Biochemist: The target is 8-oxo-dGTP diphosphatase, with this sequence: MPRIEVVAAVFVRGGEVLACKRAPGKPAAGKWEFPGGKIDDGETPELALVREIREELGVSVSVGDLVDRSVTSVGDAEIDLACYLVSSLDIPTTSTDHDELRWLPLDSLASLDWAAPDLPAVAVLSAPSLNSVSEQL

The starting nanobody, numbered sequentially along its chain, is: QVQLQESGGGLVQAGGSLRLSCAASGYSLSNDPMGWYRQAPGKEREFVAAINSGGITNYADSVKGRFTISRDNAKNTVYLQMNSLKPEDTAVYYCAAVVLRGKIADFYWGQGTQVTVSS

Structural biologist: All the structures and outcomes here are a model's predictions, untested by experiment.

Biochemist: What does I104V, in the binder's CDR3, do?

Structural biologist: Computed binding is essentially unchanged, so the start remains the running best. Ile104 rests against the target's Asn131, while the shorter valine only grazes its Val12 and Gln136. The binder's Asn58 also loses a hydrogen bond to target Ser60. The isoleucine's extra carbon seems to contribute little.

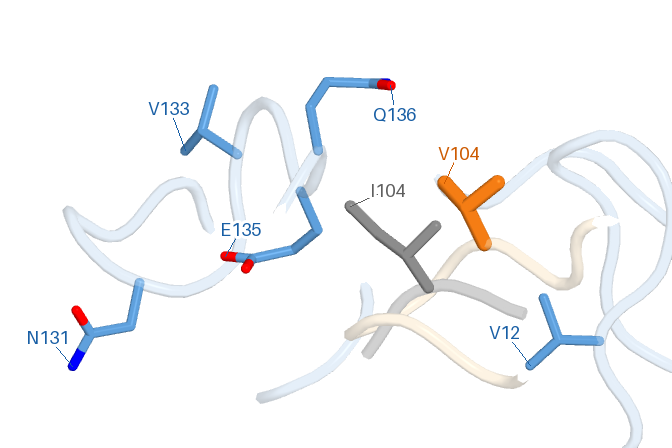
I104V near Val12, Asn131 and Gln136, with the old side chain gray, the new one orange and target residues blue. Dashes in these pictures mark polar contacts in a single prediction; some don't hold up in repeat predictions, and the text doesn't count them.

Biochemist: And N58E, in CDR2?

Structural biologist: That design is far less likely to bind, by the model. Asn58 hydrogen-bonds to the target's Ser60 and Asp90, but with glutamate the binder cannot be placed reliably. A longer, negatively charged side chain probably sits badly beside Asp90.

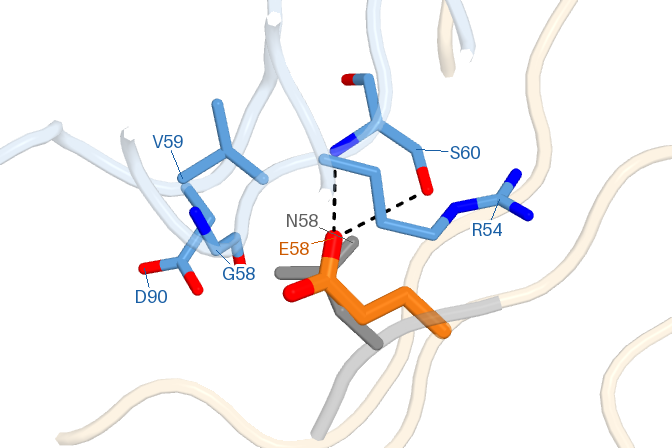
N58E with the target's Ser60 and Asp90.

Biochemist: What about K103Y, in CDR3?

Structural biologist: It is predicted to boost binding greatly, and becomes the running best. Lysine only brushes the target's Val12, Val124 and Asn131. Tyrosine lies against Leu85 on a target strand and the helical residues Leu125 and Leu130. An aromatic ring likely suits this hydrophobic patch better than a flexible, charged chain.

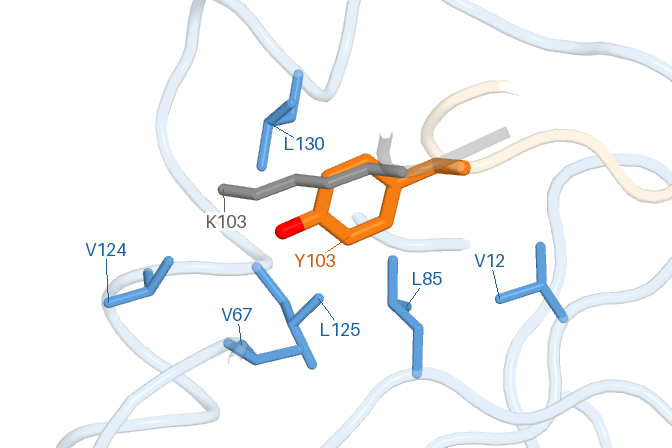
K103Y among the target's Leu85, Leu125 and Leu130.

Biochemist: Keeping Tyr103, what happens with A105V in the same loop?

Structural biologist: Computed binding goes down sharply. Ala105 makes only glancing contact with the target's Val12 and Leu137, and the valine design has no dependable bound arrangement. Such light contacts don't explain so large a loss.

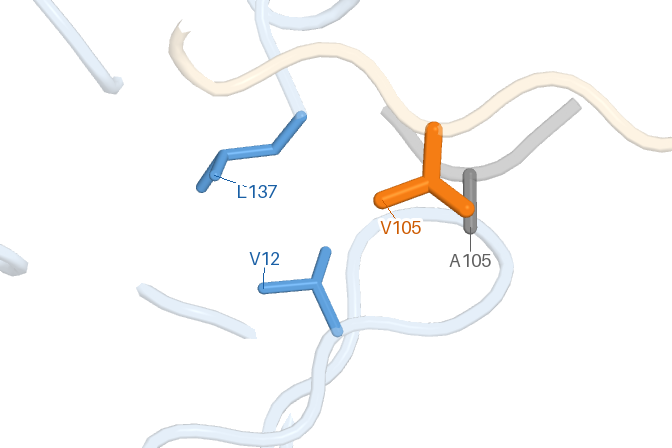
A105V beside the target's Val12 and Leu137.

Biochemist: How does T57I, in CDR2, fare?

Structural biologist: The design is predicted to bind more weakly. Thr57 uses its backbone to hydrogen-bond with the target's Arg54 and Ser60. Isoleucine keeps the Arg54 bond but loses the one to Ser60, and a new contact between binder Ala105 and target Val12 apparently fails to compensate.

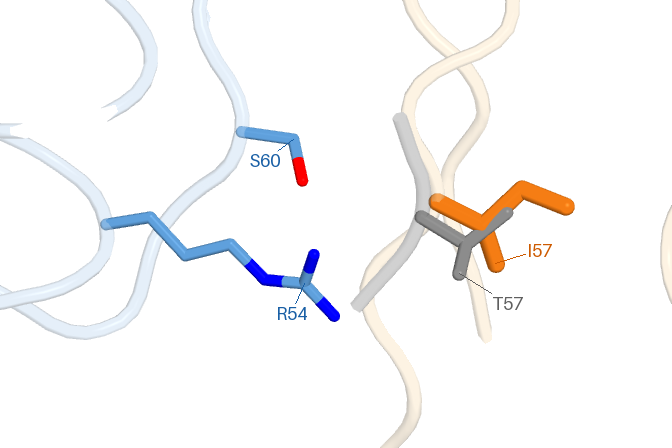
T57I with the target's Arg54 and Ser60.

Biochemist: And T57P at that position?

Structural biologist: Computed binding goes up, so Pro57 joins Tyr103 in the running best. The backbone bonds to target Arg54 and Ser60 persist, although binder Asn58 loses its bond to Ser60 and binder Ile104 leaves target Val133. The contacts alone don't account for the gain. Proline restricts the backbone, and may hold CDR2 in a shape that fits.

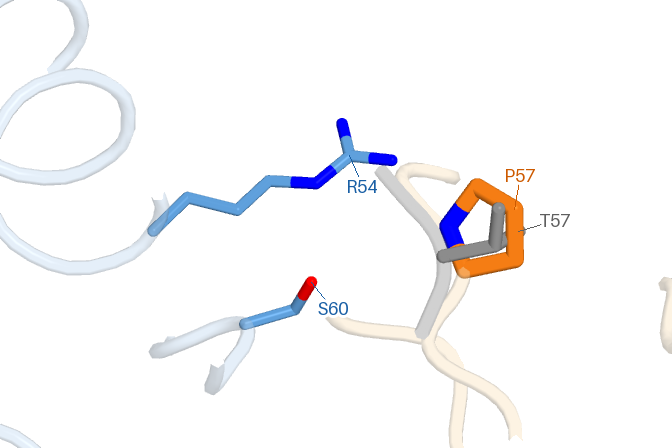
T57P alongside the target's Arg54 and Ser60.

Biochemist: What does the neighboring mutation I56Y do?

Structural biologist: It is predicted to diminish binding. Ile56 leans on Arg54 in a target helix, whereas tyrosine reaches the target's Leu47 and Val50 and makes a backbone hydrogen bond to Ser60. Meanwhile Ser60 loses its contact with binder Asn52 and its bond to binder Pro57. The larger ring may pull CDR2 out of alignment.

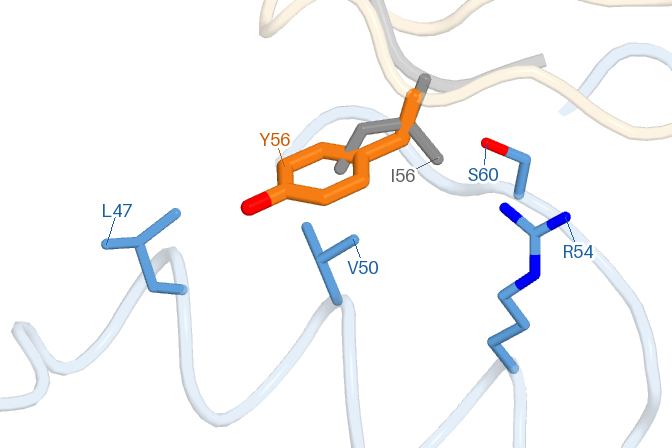
I56Y with the target's Leu47, Val50, Arg54 and Ser60.

Biochemist: What about P33H, in CDR1?

Structural biologist: By the model, binding becomes much less likely. Pro33 nestles against the target's Ser62, Ser87 and Ser88, and with histidine no convincing complex emerges. There is probably too little room for a bigger, polar ring.

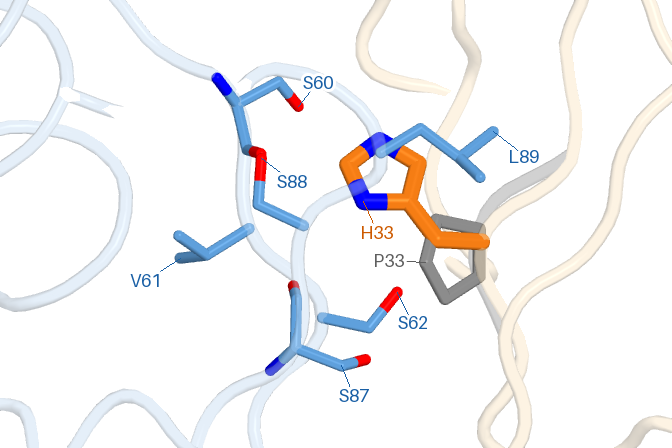
P33H facing the target's Ser62, Ser87 and Ser88.

Biochemist: Back in CDR3, how does L100G compare?

Structural biologist: Predicted binding is far weaker. Leu100 covers Leu85, Val86 and Ser87 along a target strand, and the glycine design's position on the target is uncertain. Removing the side chain presumably gives up that packing and loosens the loop.

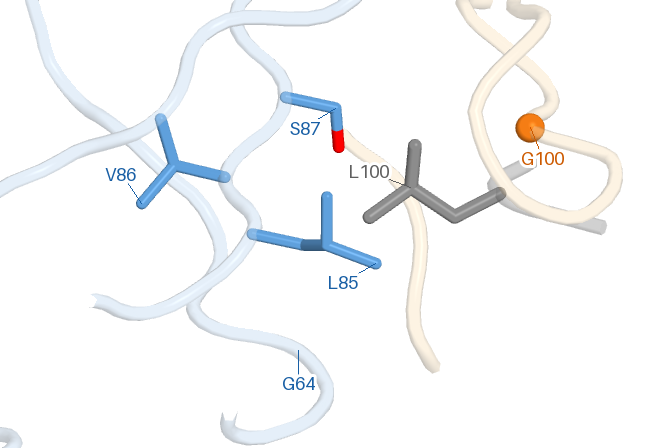
L100G over the target's Leu85, Val86 and Ser87.

Biochemist: And L100Y?

Structural biologist: Computed binding again falls steeply. Tyrosine still meets the target's Ser87, but trades Leu85 and Val86 for Val12, touching it and hydrogen-bonding to its backbone. Binder Pro33 also loses contact with target Ser62. Leucine's fit along the strand seems to matter more than bulk.

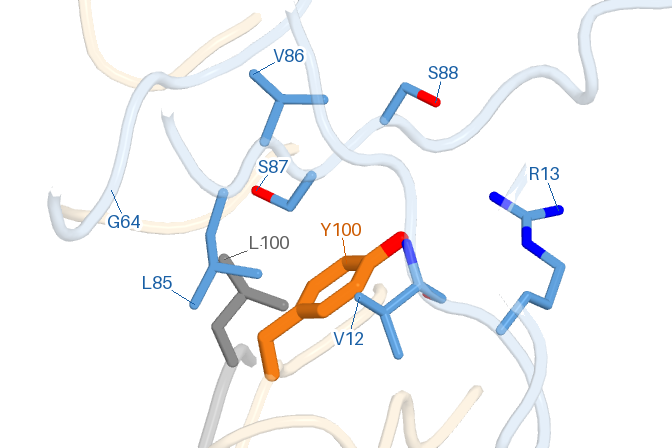
L100Y with the target's Val12, Leu85, Val86 and Ser87.

Biochemist: What comes of S53N, in CDR2?

Structural biologist: This design is predicted to bind more tightly and becomes the running best, carrying Asn53, Pro57 and Tyr103. Serine and asparagine both hydrogen-bond to the target's Ser62 through backbone and side chain. The amide might offer better geometry, but the unchanged contacts leave the reason open.

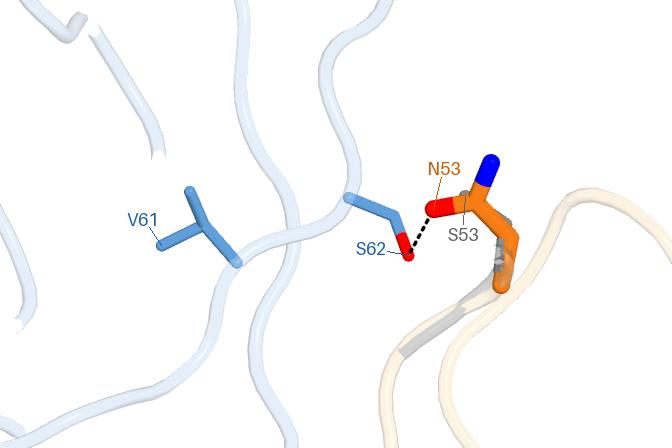
S53N beside the target's Val61 and Ser62.

Biochemist: On that background, what does L100D do in CDR3?

Structural biologist: It is predicted to diminish binding severely. Aspartate merely skims the target's Gly64 and Ser87, giving up leucine's hold on the strand. Binder Asn58 shifts from target Val59 and Ser60 to the backbone of Gly58, and binder Phe107 picks up target Arg13. Together with glycine and tyrosine, this suggests position 100 needs a medium-sized aliphatic side chain.

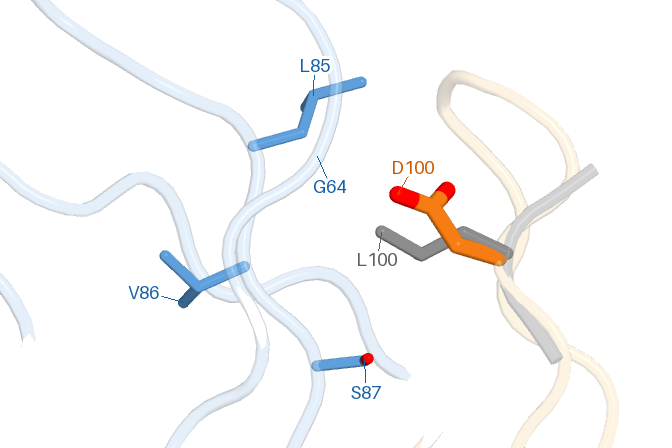
L100D with the target's Gly64, Leu85, Val86 and Ser87.

Biochemist: How about A50L, in CDR2?

Structural biologist: The model makes that design far less likely to bind. Ala50 sits against the target's Leu89, and the leucine version finds no trustworthy placement. Alanine probably leaves space for Leu89 that a larger side chain would fill.

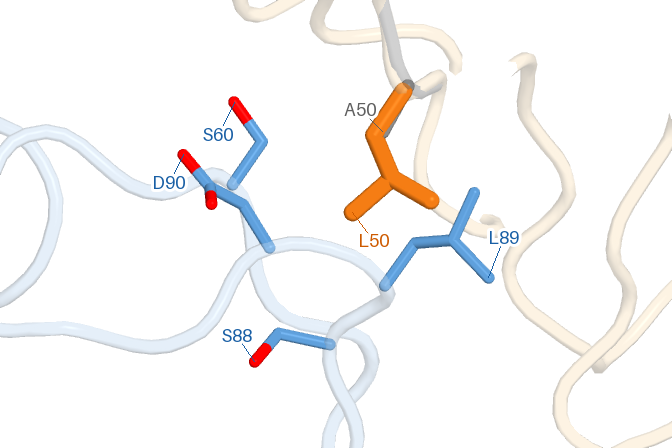
A50L laid onto the earlier design's pose, near the target's Ser88, Leu89 and Asp90.

Biochemist: And V98I, in CDR3?

Structural biologist: Computed binding drops a long way. Val98 touches the target's Ser87 and Leu89, while isoleucine retains only Leu89, and binder Ile56 loses its backbone bond to target Ser60. The binder's Pro33, Ile104 and Phe107 gain contacts with the target's Leu89, Gln136 and Arg13, respectively. Even one added carbon may nudge the binder into a poorer fit.

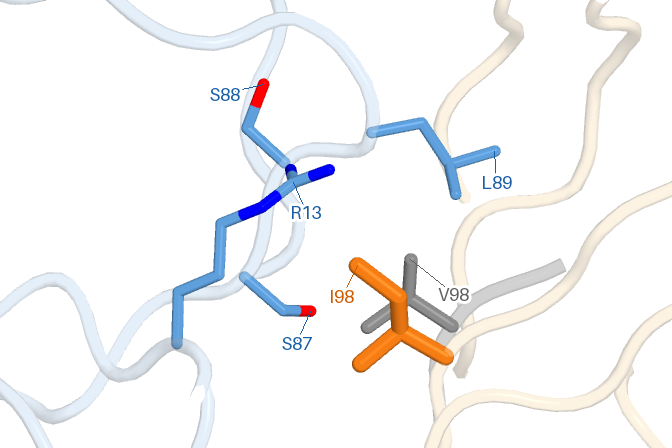
V98I with the target's Arg13, Ser87 and Leu89.

Biochemist: What happens with N58Y, in CDR2?

Structural biologist: It is predicted to bind much more weakly. In the running best, Asn58 contacts the target's Val59 and Ser60, and hydrogen-bonds to the Ser60 backbone and Asp90. Tyrosine instead lies against target Gly58 and Asp90, bonding to the Gly58 backbone. Binder Asn52 and Pro57 lose contacts with Ser60, and binder Ile56 leaves target Arg54. As with glutamate, a longer side chain seems unable to reproduce asparagine's bridge between the target loops.

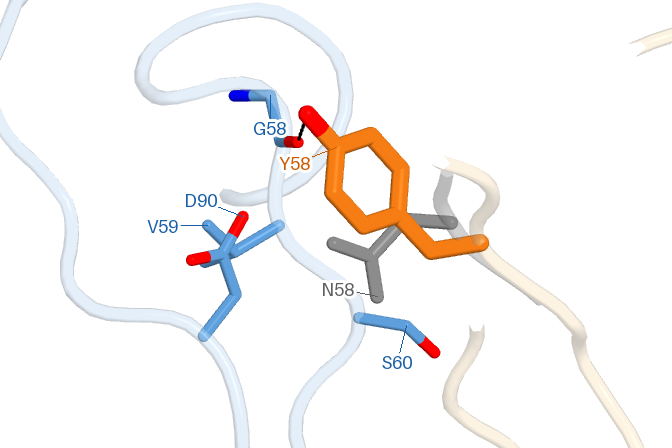
N58Y among the target's Gly58, Val59, Ser60 and Asp90.

Biochemist: What about A97L, in CDR3?

Structural biologist: Binding is predicted to suffer greatly. Ala97 is just within reach of the target's Leu89, whereas leucine makes no consistent target contact. Binder Asn58 swaps target Val59 and Ser60 for a bond to the Gly58 backbone. The harm may be indirect, with bulk at the base of CDR3 altering how the binder sits.

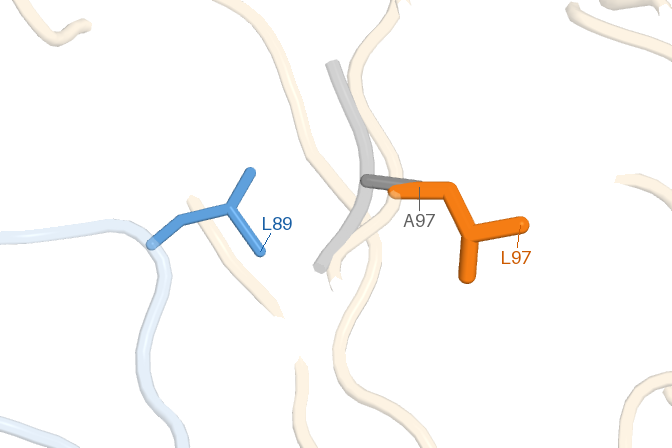
A97L near the target's Leu89.

Biochemist: And Y103K, which puts lysine back in CDR3?

Structural biologist: Computed binding goes down, so tyrosine stays. Tyr103 fits against the target's Val67, Leu85, Leu125 and Leu130, while lysine only grazes Val12, Leu85, Val124, Leu125 and Ala127. That supports the idea that this patch favors a broad, largely nonpolar partner.

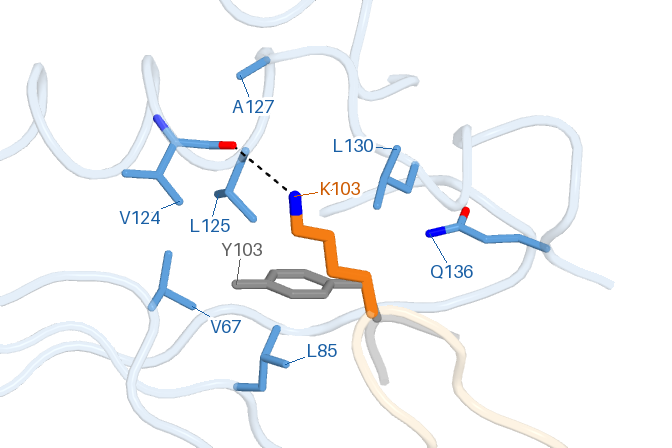
Y103K with the target's Val67, Leu85, Leu125 and Leu130.

Biochemist: Which design comes out best overall?

Structural biologist: The one combining S53N, T57P and K103Y, which is predicted to bind far more tightly than the start, with a confidently modelled interface. Its sequence is: QVQLQESGGGLVQAGGSLRLSCAASGYSLSNDPMGWYRQAPGKEREFVAAINNGGIPNYADSVKGRFTISRDNAKNTVYLQMNSLKPEDTAVYYCAAVVLRGYIADFYWGQGTQVTVSS

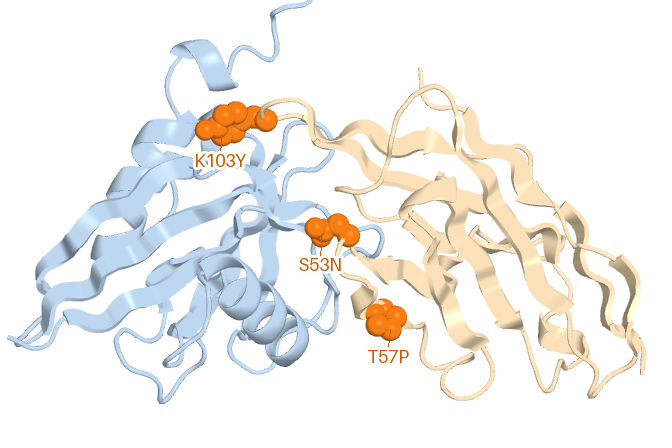
The whole final complex, with the target pale blue, the binder pale orange and side chains that differ from the start as orange spheres.

Biochemist: So what does this target want from a binder?

Structural biologist: The predictions favor well-fitted hydrophobic contacts from CDR3. That means an aromatic ring such as tyrosine at 103 for the target's Val67, Leu85, Leu125 and Leu130, and leucine at 100 along the strand from Leu85 to Ser87. The target's Leu89 is surrounded by the binder's Ala50, Val98, Phe107 and framework Tyr37, which also hydrogen-bonds to its backbone. Nearby, binder Phe47 meets target Asp90, and compact Pro33 fits against the target's serines.

In CDR2, they favor a hydrogen-bond network. Asn52 bonds to the target's Val61 backbone, Asn53 to Ser62, and Asn58 to Ser60 and Asp90, with isoleucine at 56 and proline at 57 lying along target Arg54 and Ser60.

They disfavor extra bulk at binder positions 33, 50, 56, 97, 98 and 105, isoleucine at 57, glutamate or tyrosine at 58, and lysine at 103. At 100, they argue against glycine, an aromatic ring or an acidic side chain.